Target, a bacterial DUF3791 domain-containing protein: MQQEATHIFRAIDDKLMEFVVFAIESAAQKTGIPAPVLYNRLEKVDLITRYLIEGYDMLHTQSREYIADTLIEALDNWERYYKEKEKQS

Starting antibody Fv (numbered sequentially per chain; H: marks heavy-chain residues, L: light-chain residues, and no prefix the target's): VH: QVQLVQSGAEVKKPGSSVKVSCKASGGTFSTRTTSWVRQAPGQGLEYLGWIQPSLDDPKYNEKFKGRVTITADKSTSTAYMELSSLRSEDTAVYYCARDSVPSKTALRLDYWGQGTMVTVSS VL: DVVMTQSPLSLPVTLGQPASISCRSSQSRLALLMAAYLYWFQQRPGQSPRRLIYKASNRDSGVPDRFSGSGSGTDFTLKISRVEAEDVGVYYCMQSLNPPPTFGQGTKLEIK

Backbone model:
């Protein structure tokens, strides 16, 4: 029982990881920004976990274009708020 | 069991400043976002900004044009909101609210303080 | 800023009858995701707001099961299956998908 539950949870994690990679690569292709750069920007504003992972159920059935567009928009919206703090030294 | 206790009511003249405190007890302070929301008499809720104390990184609703300053003191588990250049339309109850989960973008407002009435009149 | 529009703004209800409050978001490009960042709050007379619903449909701990949230895209609904006297107050939806977070105008529920 416990081994079967662990196996099931591992399989779900794999699907989530595949989706995260797919979403970031789709945005990278659309913007021309390298995927590792996008990943770091998304992680800095907490969008990997709170957006892609928590939004998986809503997002994974959507088109590639929708996923890329909404990820880019969310990133731009949240980065604007963080950039104001990066100016002070 | 989390409680947020705010400072008392204030009466201010136009052009002055007010600083409202929000002391947290029970639960973790430094890794949870504290938000500030206001409500003018008979009106709805308006979001002012937030801070995650461990990052010391306040964020603001742009509408307030730099009149709001949000800070936190981790040693006393207290957040502060200061509003400067007060106008009569700033008359409102000011609330602090707090997320129950750690995140720098979690704005879920799980727990609220009792509110602080700020009256601006000449 | 994302505008949240509630209707009705005033809702008189007879005790024991159902009540329904709608909330519409102006966010169209990210609308599919709005449910994950949609919240409902209750403010009883003279009290601070209290969160009732998170992620559009999940009740907070201690919230009676007569409260339910639903909706997707741009349209969301809070329902009370049987209104009780303690339900008097103002109800707000809120979105936190786009900064800054924004609230609806509020719906005042009164007993008739």
């Amino acid at each position: 029982m416990q081994q079967e539950a662990t196996h099931i949870f591992r399989a779900i994690d794999d699907k989530l990881m595949e989706f995260v990679v797919f979403a970031i690569e789709s945005a990278a292709q659309k913007t021309g920004i390298p995927a590792p750069v996008l990943y770091n920007r998304l992680e800095k504003v907490d969008l990997i976990t709170r957006y892609l992972i928590e939004g998986y159920d809503m997002l994974h059935t959507q088109s590639r274009e929708y996923i890329a567009d909404t990820l880019i928009e969310a990133l731009d919206n949240w980065e604007r708020y963080y950039k104001e703090k990066e100016k002070q030294s | 069991q989390v409680q947020l206790v705010q400072s008392g009511a204030e009466v201010k003249k136009p052009g002055s400043s007010v600083k409202v405190s929000c002391k947290a007890s029970g639960g973790t302070f430094s890794t949870r976002t504290t938000s500030w929301v206001r409500q003018a008499p008979g009106q709805g809720l308006e979001y002012l900004g937030w801070i995650q104390p461990s990052l010391d990184d306040p964020k603001y609703n742009e509408k307030f044009k730099g009149r709001v300053t949000i800070t936190a003191d981790k040693s006393t588990s207290t957040a502060y909101m200061e509003l400067s250049s007060l106008r009569s339309e700033d008359t409102a109850v000011y609330y602090c609210a707090r997320d129950s989960v750690p995140s720098k973008t979690a704005l879920r407002l799980d727990y609220w303080g009792q509110g602080t009435m700020v009256t601006v009149s000449s | 800023d994302v505008v949240m529009t509630q209707s009705p703004l005033s809702l008189p209800v007879t005790l024991g009858q159902p009540a329904s409050i709608s909330c519409r978001s102006s966010q169209s490009r990210l609308a599919l995701l709005m449910a994950a960042y949609l919240y409902w709050f209750q403010q009883r007379p003279g009290q601070s707001p209290r969160r009732l619903i998170y992620k559009a449909s999940n009740r907070d701990s201690g919230v009676p099961d007569r409260f339910s949230g639903s909706g997707s895209g741009t349209d969301f609904t809070l329902k009370i299956s049987r209104v009780e006297a303690e339900d008097v107050g103002v109800y707000y939806c809120m979105q936190s998908l786009n900064p800054p977070p924004t609230f609806g105008q509020g719906t005042k529920l009164e007993i008739k």

All structures and effects were derived from computational predictions, not from measurements.

## Trial 1

The H:S103F variant was predicted to associate with the target about as readily as the starting design, which remained the template (the best design so far). In CDR-H3, serine's hydrogen bond to D46 gave way to phenylalanine packing against T49, apparently an even exchange.

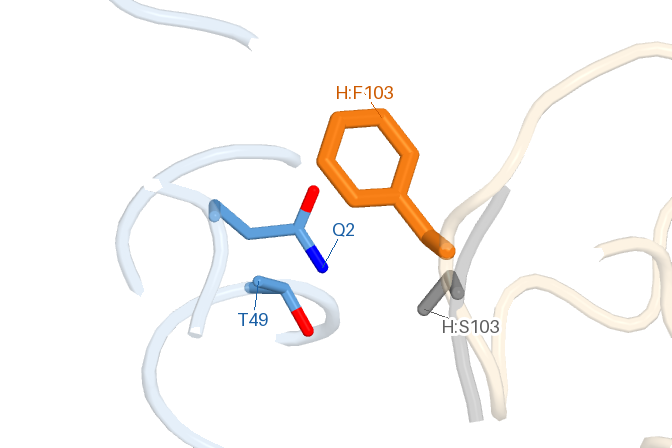
H:S103F near Q2 and T49, with the old binder overlaid on the new pose (old side chain gray, new orange, target residues blue). Dashes in these pictures mark polar contacts in a single prediction; the text goes by what most predictions agree on, which may be fewer bonds.

## Trial 2

In mutant H:P58D, predicted target binding was essentially preserved, and the template was retained. This CDR-H2 position, previously without a stable contact, formed a salt bridge with K85. Neighboring H:D57 moved its packing from K85 to Y82, so the new bridge may merely have redistributed existing interactions.

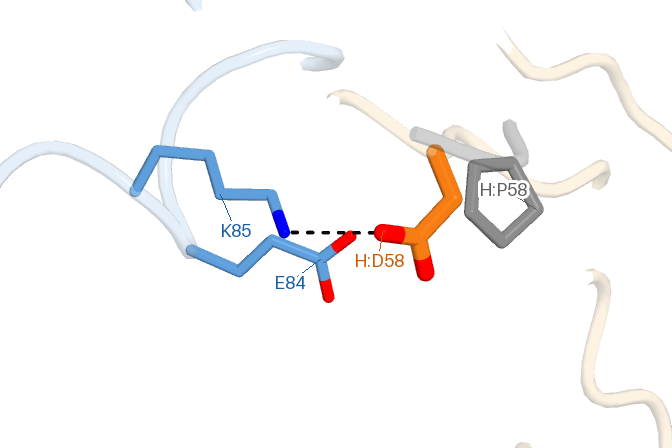
H:P58D with E84 and K85.

## Trial 3

H:S103G, compared with the template, was predicted to enhance affinity greatly and was carried forward. Glycine gave up the hydrogen bond to D46 and only grazed D46 and R50. Further along CDR-H3, H:T105 lost a hydrogen bond to R50 but packed against D46, while H:A106 settled against R50. Glycine's small size and backbone freedom may have let these neighbors fit more closely.

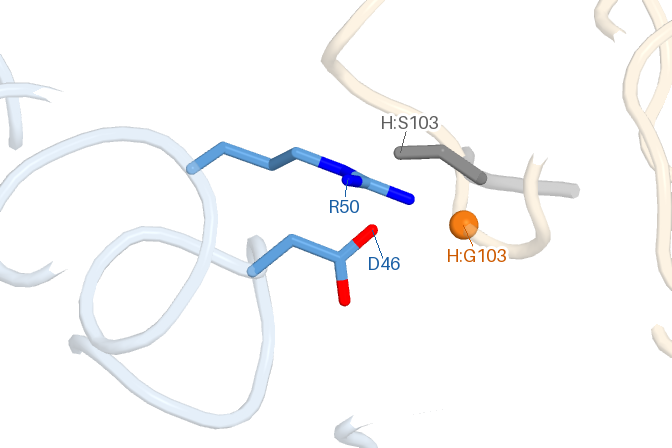
H:S103G with D46 and R50.

## Trial 4

The H:V101Y variant was modelled as associating less readily than the template and was set aside. The CDR-H3 valine had only brushed R50, whereas tyrosine hydrogen-bonded to E54. This added contact did not explain the decline.

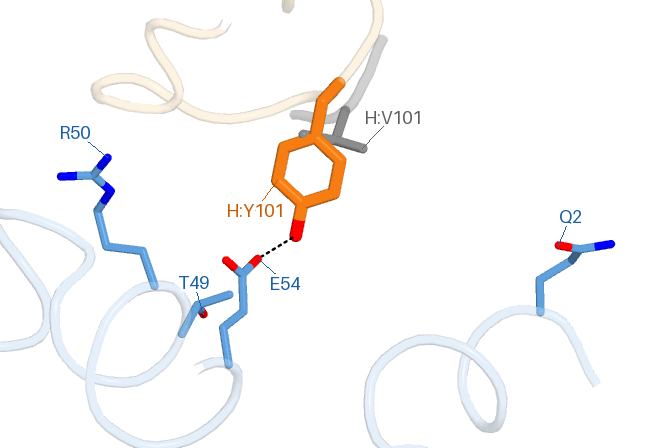
H:V101Y with Q2, T49, R50 and E54.

## Trial 5

In mutant H:V101Y + L:A36N + L:Y37F, predicted binding was enhanced, and all three substitutions entered the template. In CDR-L1, where alanine had made no lasting contact, L:N36 hydrogen-bonded to the E54 backbone and packed against M58. L:F37, lacking the hydroxyl, traded a hydrogen bond to the R50 backbone for packing on that residue. H:Y101 held no stable contact. Because H:V101Y alone had been unfavorable, the light-chain pair probably supplied the gain, although neither member was isolated.

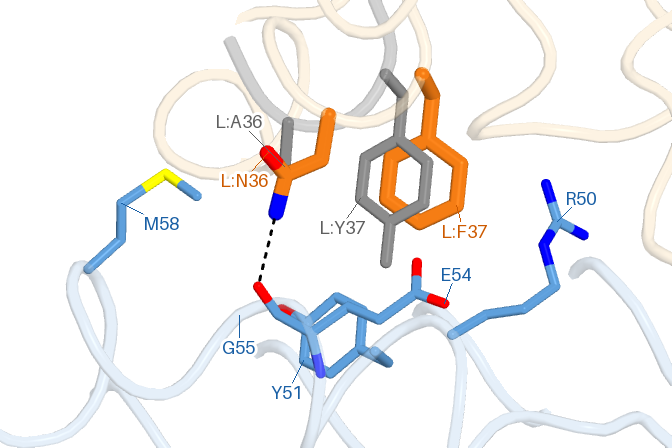
L:Y37F and L:A36N with R50, Y51, E54, G55 and M58.

## Trial 6

L:N36Y + L:F37D + L:P99M was predicted to reduce affinity sharply relative to the template and was discarded. The variant could not be placed reliably, so its contacts were unknown. The substitutions removed the amide bonded to the E54 backbone, the ring against R50, and the CDR-L3 proline resting on N77, W78 and Y81. Any of these losses could have contributed.

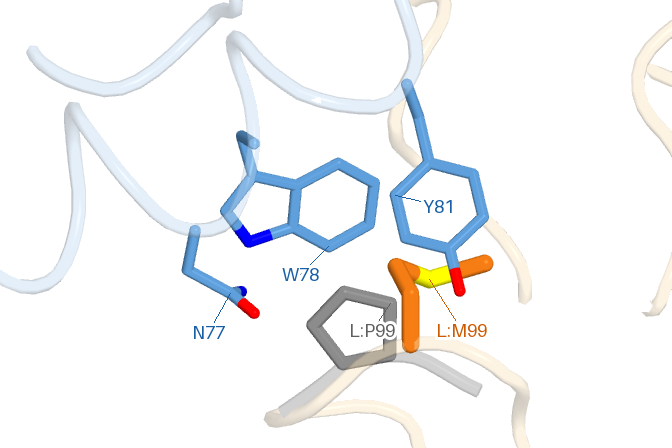
L:P99M with N77, W78 and Y81.

## Trial 7

The L:L97Y variant was expected to associate about as readily as the template and was not adopted. In CDR-L3, tyrosine kept leucine's packing on Y51 and its backbone hydrogen bond to W78, and added hydrogen bonds to Y51 and T70. The cost of stripping water from the hydroxyl, or the loss of L:R29 packing on E73, may have offset these bonds.

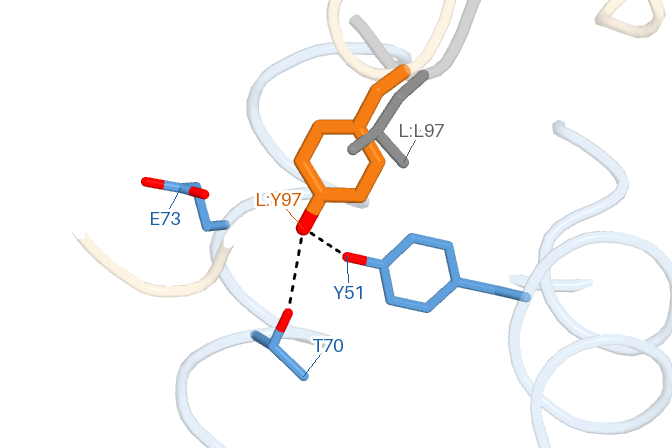
L:L97Y with Y51, T70 and E73.

## Trial 8

In mutant H:K104A + H:T105S + L:N36P, computed binding was greatly diminished, and the template stood. No dependable pose emerged. In the template, H:K104 had engaged K44, D46 and Y82, while H:T105 packed against V45, W78 and Y82 amid several hydrogen bonds. Alanine shortened the lysine, serine lacked threonine's methyl group, and proline could not donate the L:N36 hydrogen bond to E54. Their individual effects were unresolved.

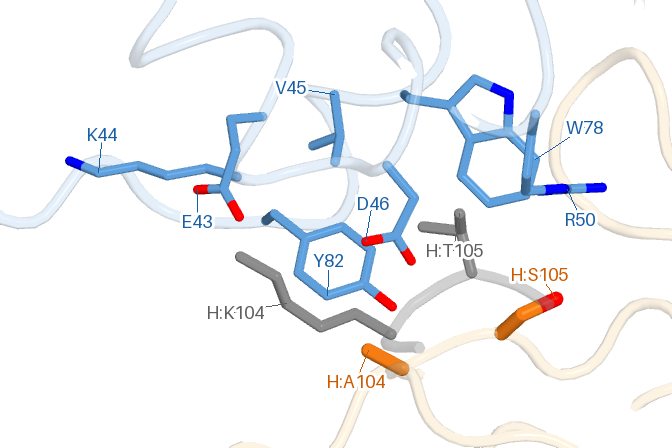
H:T105S and H:K104A overlaid on the earlier design's pose, with E43, K44, V45, D46, R50, W78 and Y82.

## Trial 9

L:R29K + L:P99I, compared with the template, was predicted to reduce affinity and was dropped. In CDR-L1, lysine maintained arginine's packing and salt bridge with E73. L:I99 retained proline's packing partners and added a backbone hydrogen bond to N77. Although L:L30 lost its packing on E73, the largely conserved contacts offered no clear explanation.

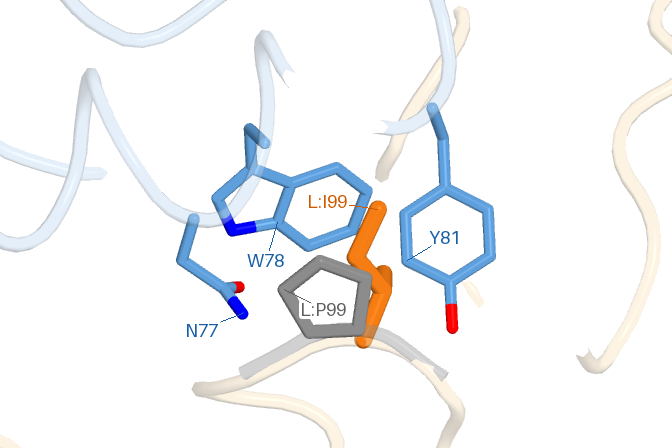
L:P99I with N77, W78 and Y81.

## Trial 10

The H:Q52N + L:L97R variant was predicted to associate more readily than the template and replaced it. L:R97 preserved leucine's contacts with Y51 and W78, hydrogen-bonded to Y51 and T70, and took over the E73 salt bridge from L:R29. Nearby, L:L30 gained packing on Y66 and D69, and the L:L32 backbone bonded to Y66.

Tyrosine had made similar bonds to Y51 and T70 without benefit, suggesting that arginine's charge mattered. CDR-H2 position H:52 made no persistent contact before or after, but an indirect contribution could not be excluded.

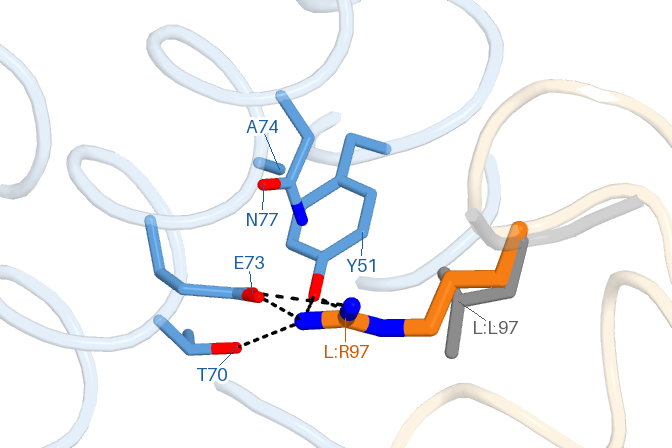
L:L97R with Y51, T70, E73, A74 and N77.

## Trial 11

In mutant H:G103V + L:N36Y + L:F37Y, modelled binding was diminished, leaving the template unchanged. H:V103 packed on D46, which glycine had scarcely touched. L:Y36 lay against E54, G55 and M58 but lost the hydrogen bond to the E54 backbone, while L:Y37 regained its bond to the R50 backbone. The extra contacts perhaps failed to compensate for losing glycine's flexibility or asparagine's amide.

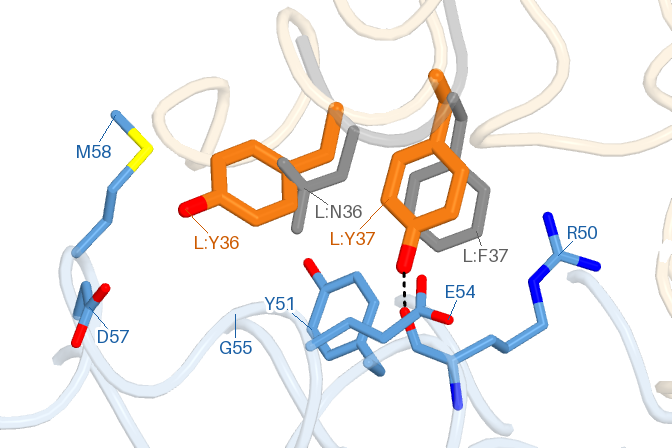
L:N36Y and L:F37Y with R50, Y51, E54, G55, D57 and M58.

## Trial 12

H:T105S + L:L32P was predicted to reduce affinity far below the template's and was rejected. The variant's pose was too uncertain to assign contacts. Serine may have weakened threonine's packing on V45, W78 and Y82. In CDR-L1, leucine had packed on M58, Q62 and Y66 and bonded to Y66 through its backbone, an arrangement that rigid proline, lacking an amide hydrogen, could have disrupted.

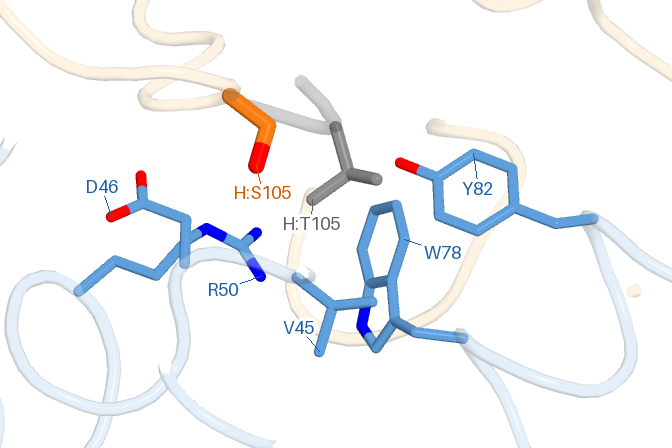
H:T105S with V45, D46, R50, W78 and Y82.

## Trial 13

The H:T33P + L:N36L + L:R97L variant was computed to associate far less readily than the template and was not kept. L:L36 packed on E54 and M58 but could not reproduce asparagine's hydrogen bond. L:L97 lost the polar contacts with Y51, T70 and E73, although L:R29 recovered its E73 salt bridge. Position H:33 had no steady contact as either residue, but proline might have distorted CDR-H1.

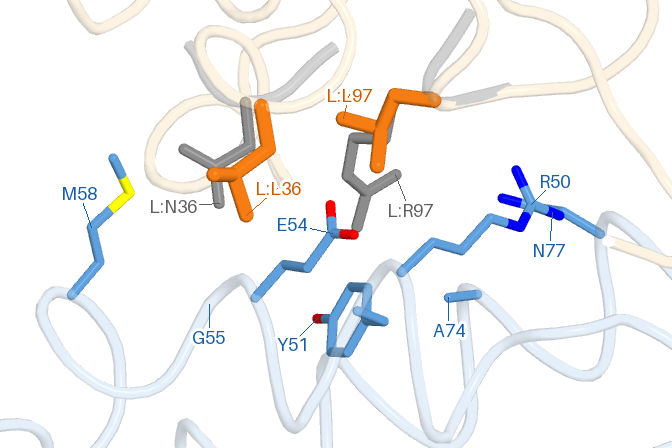
L:R97L and L:N36L with R50, Y51, E54, G55, M58, A74 and N77.

## Trial 14

In mutant H:K59R + L:L32I + L:N98Y, predicted binding was strongly diminished, and the template was retained. In CDR-H2, H:R59 exchanged packing on Y81 for K85 and bonded to the Y82 backbone. The β-branched L:I32 no longer reached M58, and L:Y98 in CDR-L3 hydrogen-bonded to E73 instead of N77. H:W50 also lost its packing on W78, and H:K104 lost contacts with K44 and Y82, suggesting a wider disturbance that could not be assigned to one substitution.

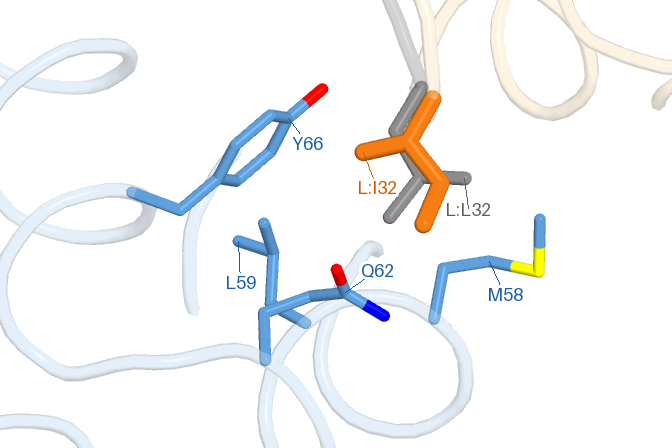
L:L32I with M58, L59, Q62 and Y66.

## Trial 15

H:K104G + L:N36S, compared with the template, was predicted to reduce affinity greatly and was discarded. Glycine lost all of lysine's stable contacts, including a salt bridge with E43, and adjacent H:T105 disengaged from V45. L:S36 only skimmed E54, G55 and M58, presumably being too short to bond to the E54 backbone.

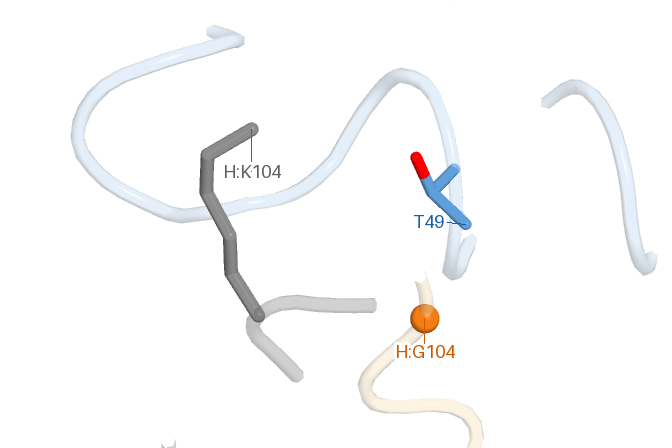
H:K104G near T49, with the old binder overlaid on the new pose.

## Trial 16

The H:W50L + H:G103K + H:K104H variant was modelled as associating much less readily than the template and was not adopted. The CDR-H2 tryptophan had packed against W78 and Y81, whereas the smaller leucine hardly reached Y81. H:K103 added packing on D46. H:H104 bonded to the K44 backbone but lacked lysine's E43 salt bridge and its contacts with D46 and Y82. Lost aromatic packing, lost charge pairing and a stiffer loop were all plausible causes.

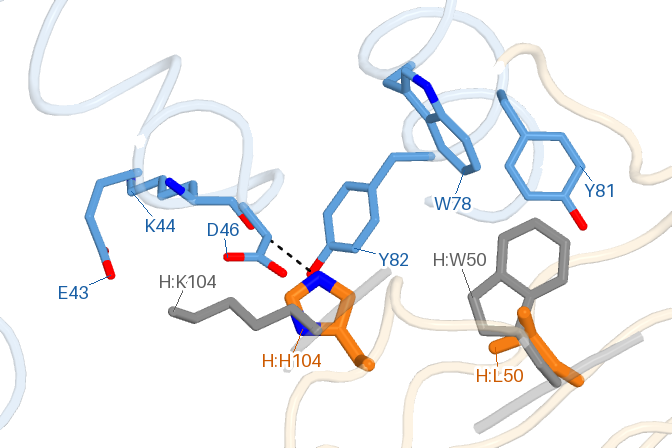
H:K104H and H:W50L with E43, K44, D46, W78, Y81 and Y82.

## Final design and target preferences

The best design came from trial 10 and carried H:Q52N + H:V101Y + H:S103G + L:A36N + L:Y37F + L:L97R. Its predicted binding was far better than the starting design's, with moderate confidence in the modelled interface.

Final sequence: VH: QVQLVQSGAEVKKPGSSVKVSCKASGGTFSTRTTSWVRQAPGQGLEYLGWINPSLDDPKYNEKFKGRVTITADKSTSTAYMELSSLRSEDTAVYYCARDSYPGKTALRLDYWGQGTMVTVSS VL: DVVMTQSPLSLPVTLGQPASISCRSSQSRLALLMANFLYWFQQRPGQSPRRLIYKASNRDSGVPDRFSGSGSGTDFTLKISRVEAEDVGVYYCMQSRNPPPTFGQGTKLEIK

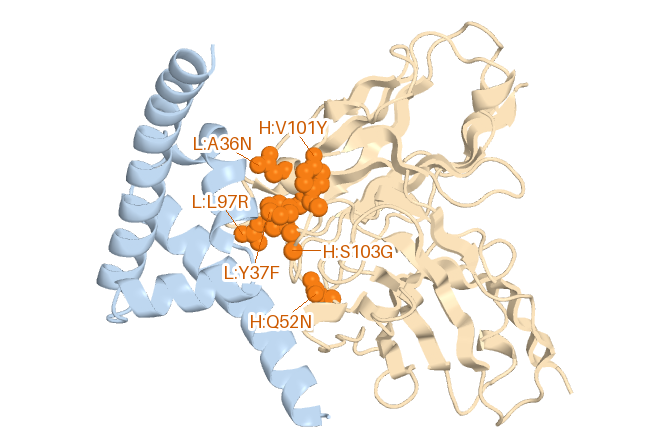
The final complex, with the target pale blue, the binder pale orange and side chains differing from the start as orange spheres.

In CDR-H3, the predictions favored glycine at H:103, the only substitution to show a benefit on its own. Beside it, they favored a long cationic side chain at H:104 for E43, and threonine at H:105 to bond with D46 while packing on V45, W78 and Y82. The target's aromatic patch of W78 and Y81 was covered by H:W50, H:L107, L:P99 and L:P100.

In the light chain, they favored leucine at L:32 against M58, Q62 and Y66, an amide at L:36 for the E54 backbone, phenylalanine at L:37 against R50 and Y51, and arginine at L:97 to link Y51, T70 and E73.

The predictions disfavored variants that shortened H:K104 or H:T105, shrank H:W50, replaced L:N36 or L:P99, or introduced proline into CDR-L1, although all of this evidence came from combined substitutions. Extra bulk or an additional hydrogen bond was not in itself enough to improve predicted binding.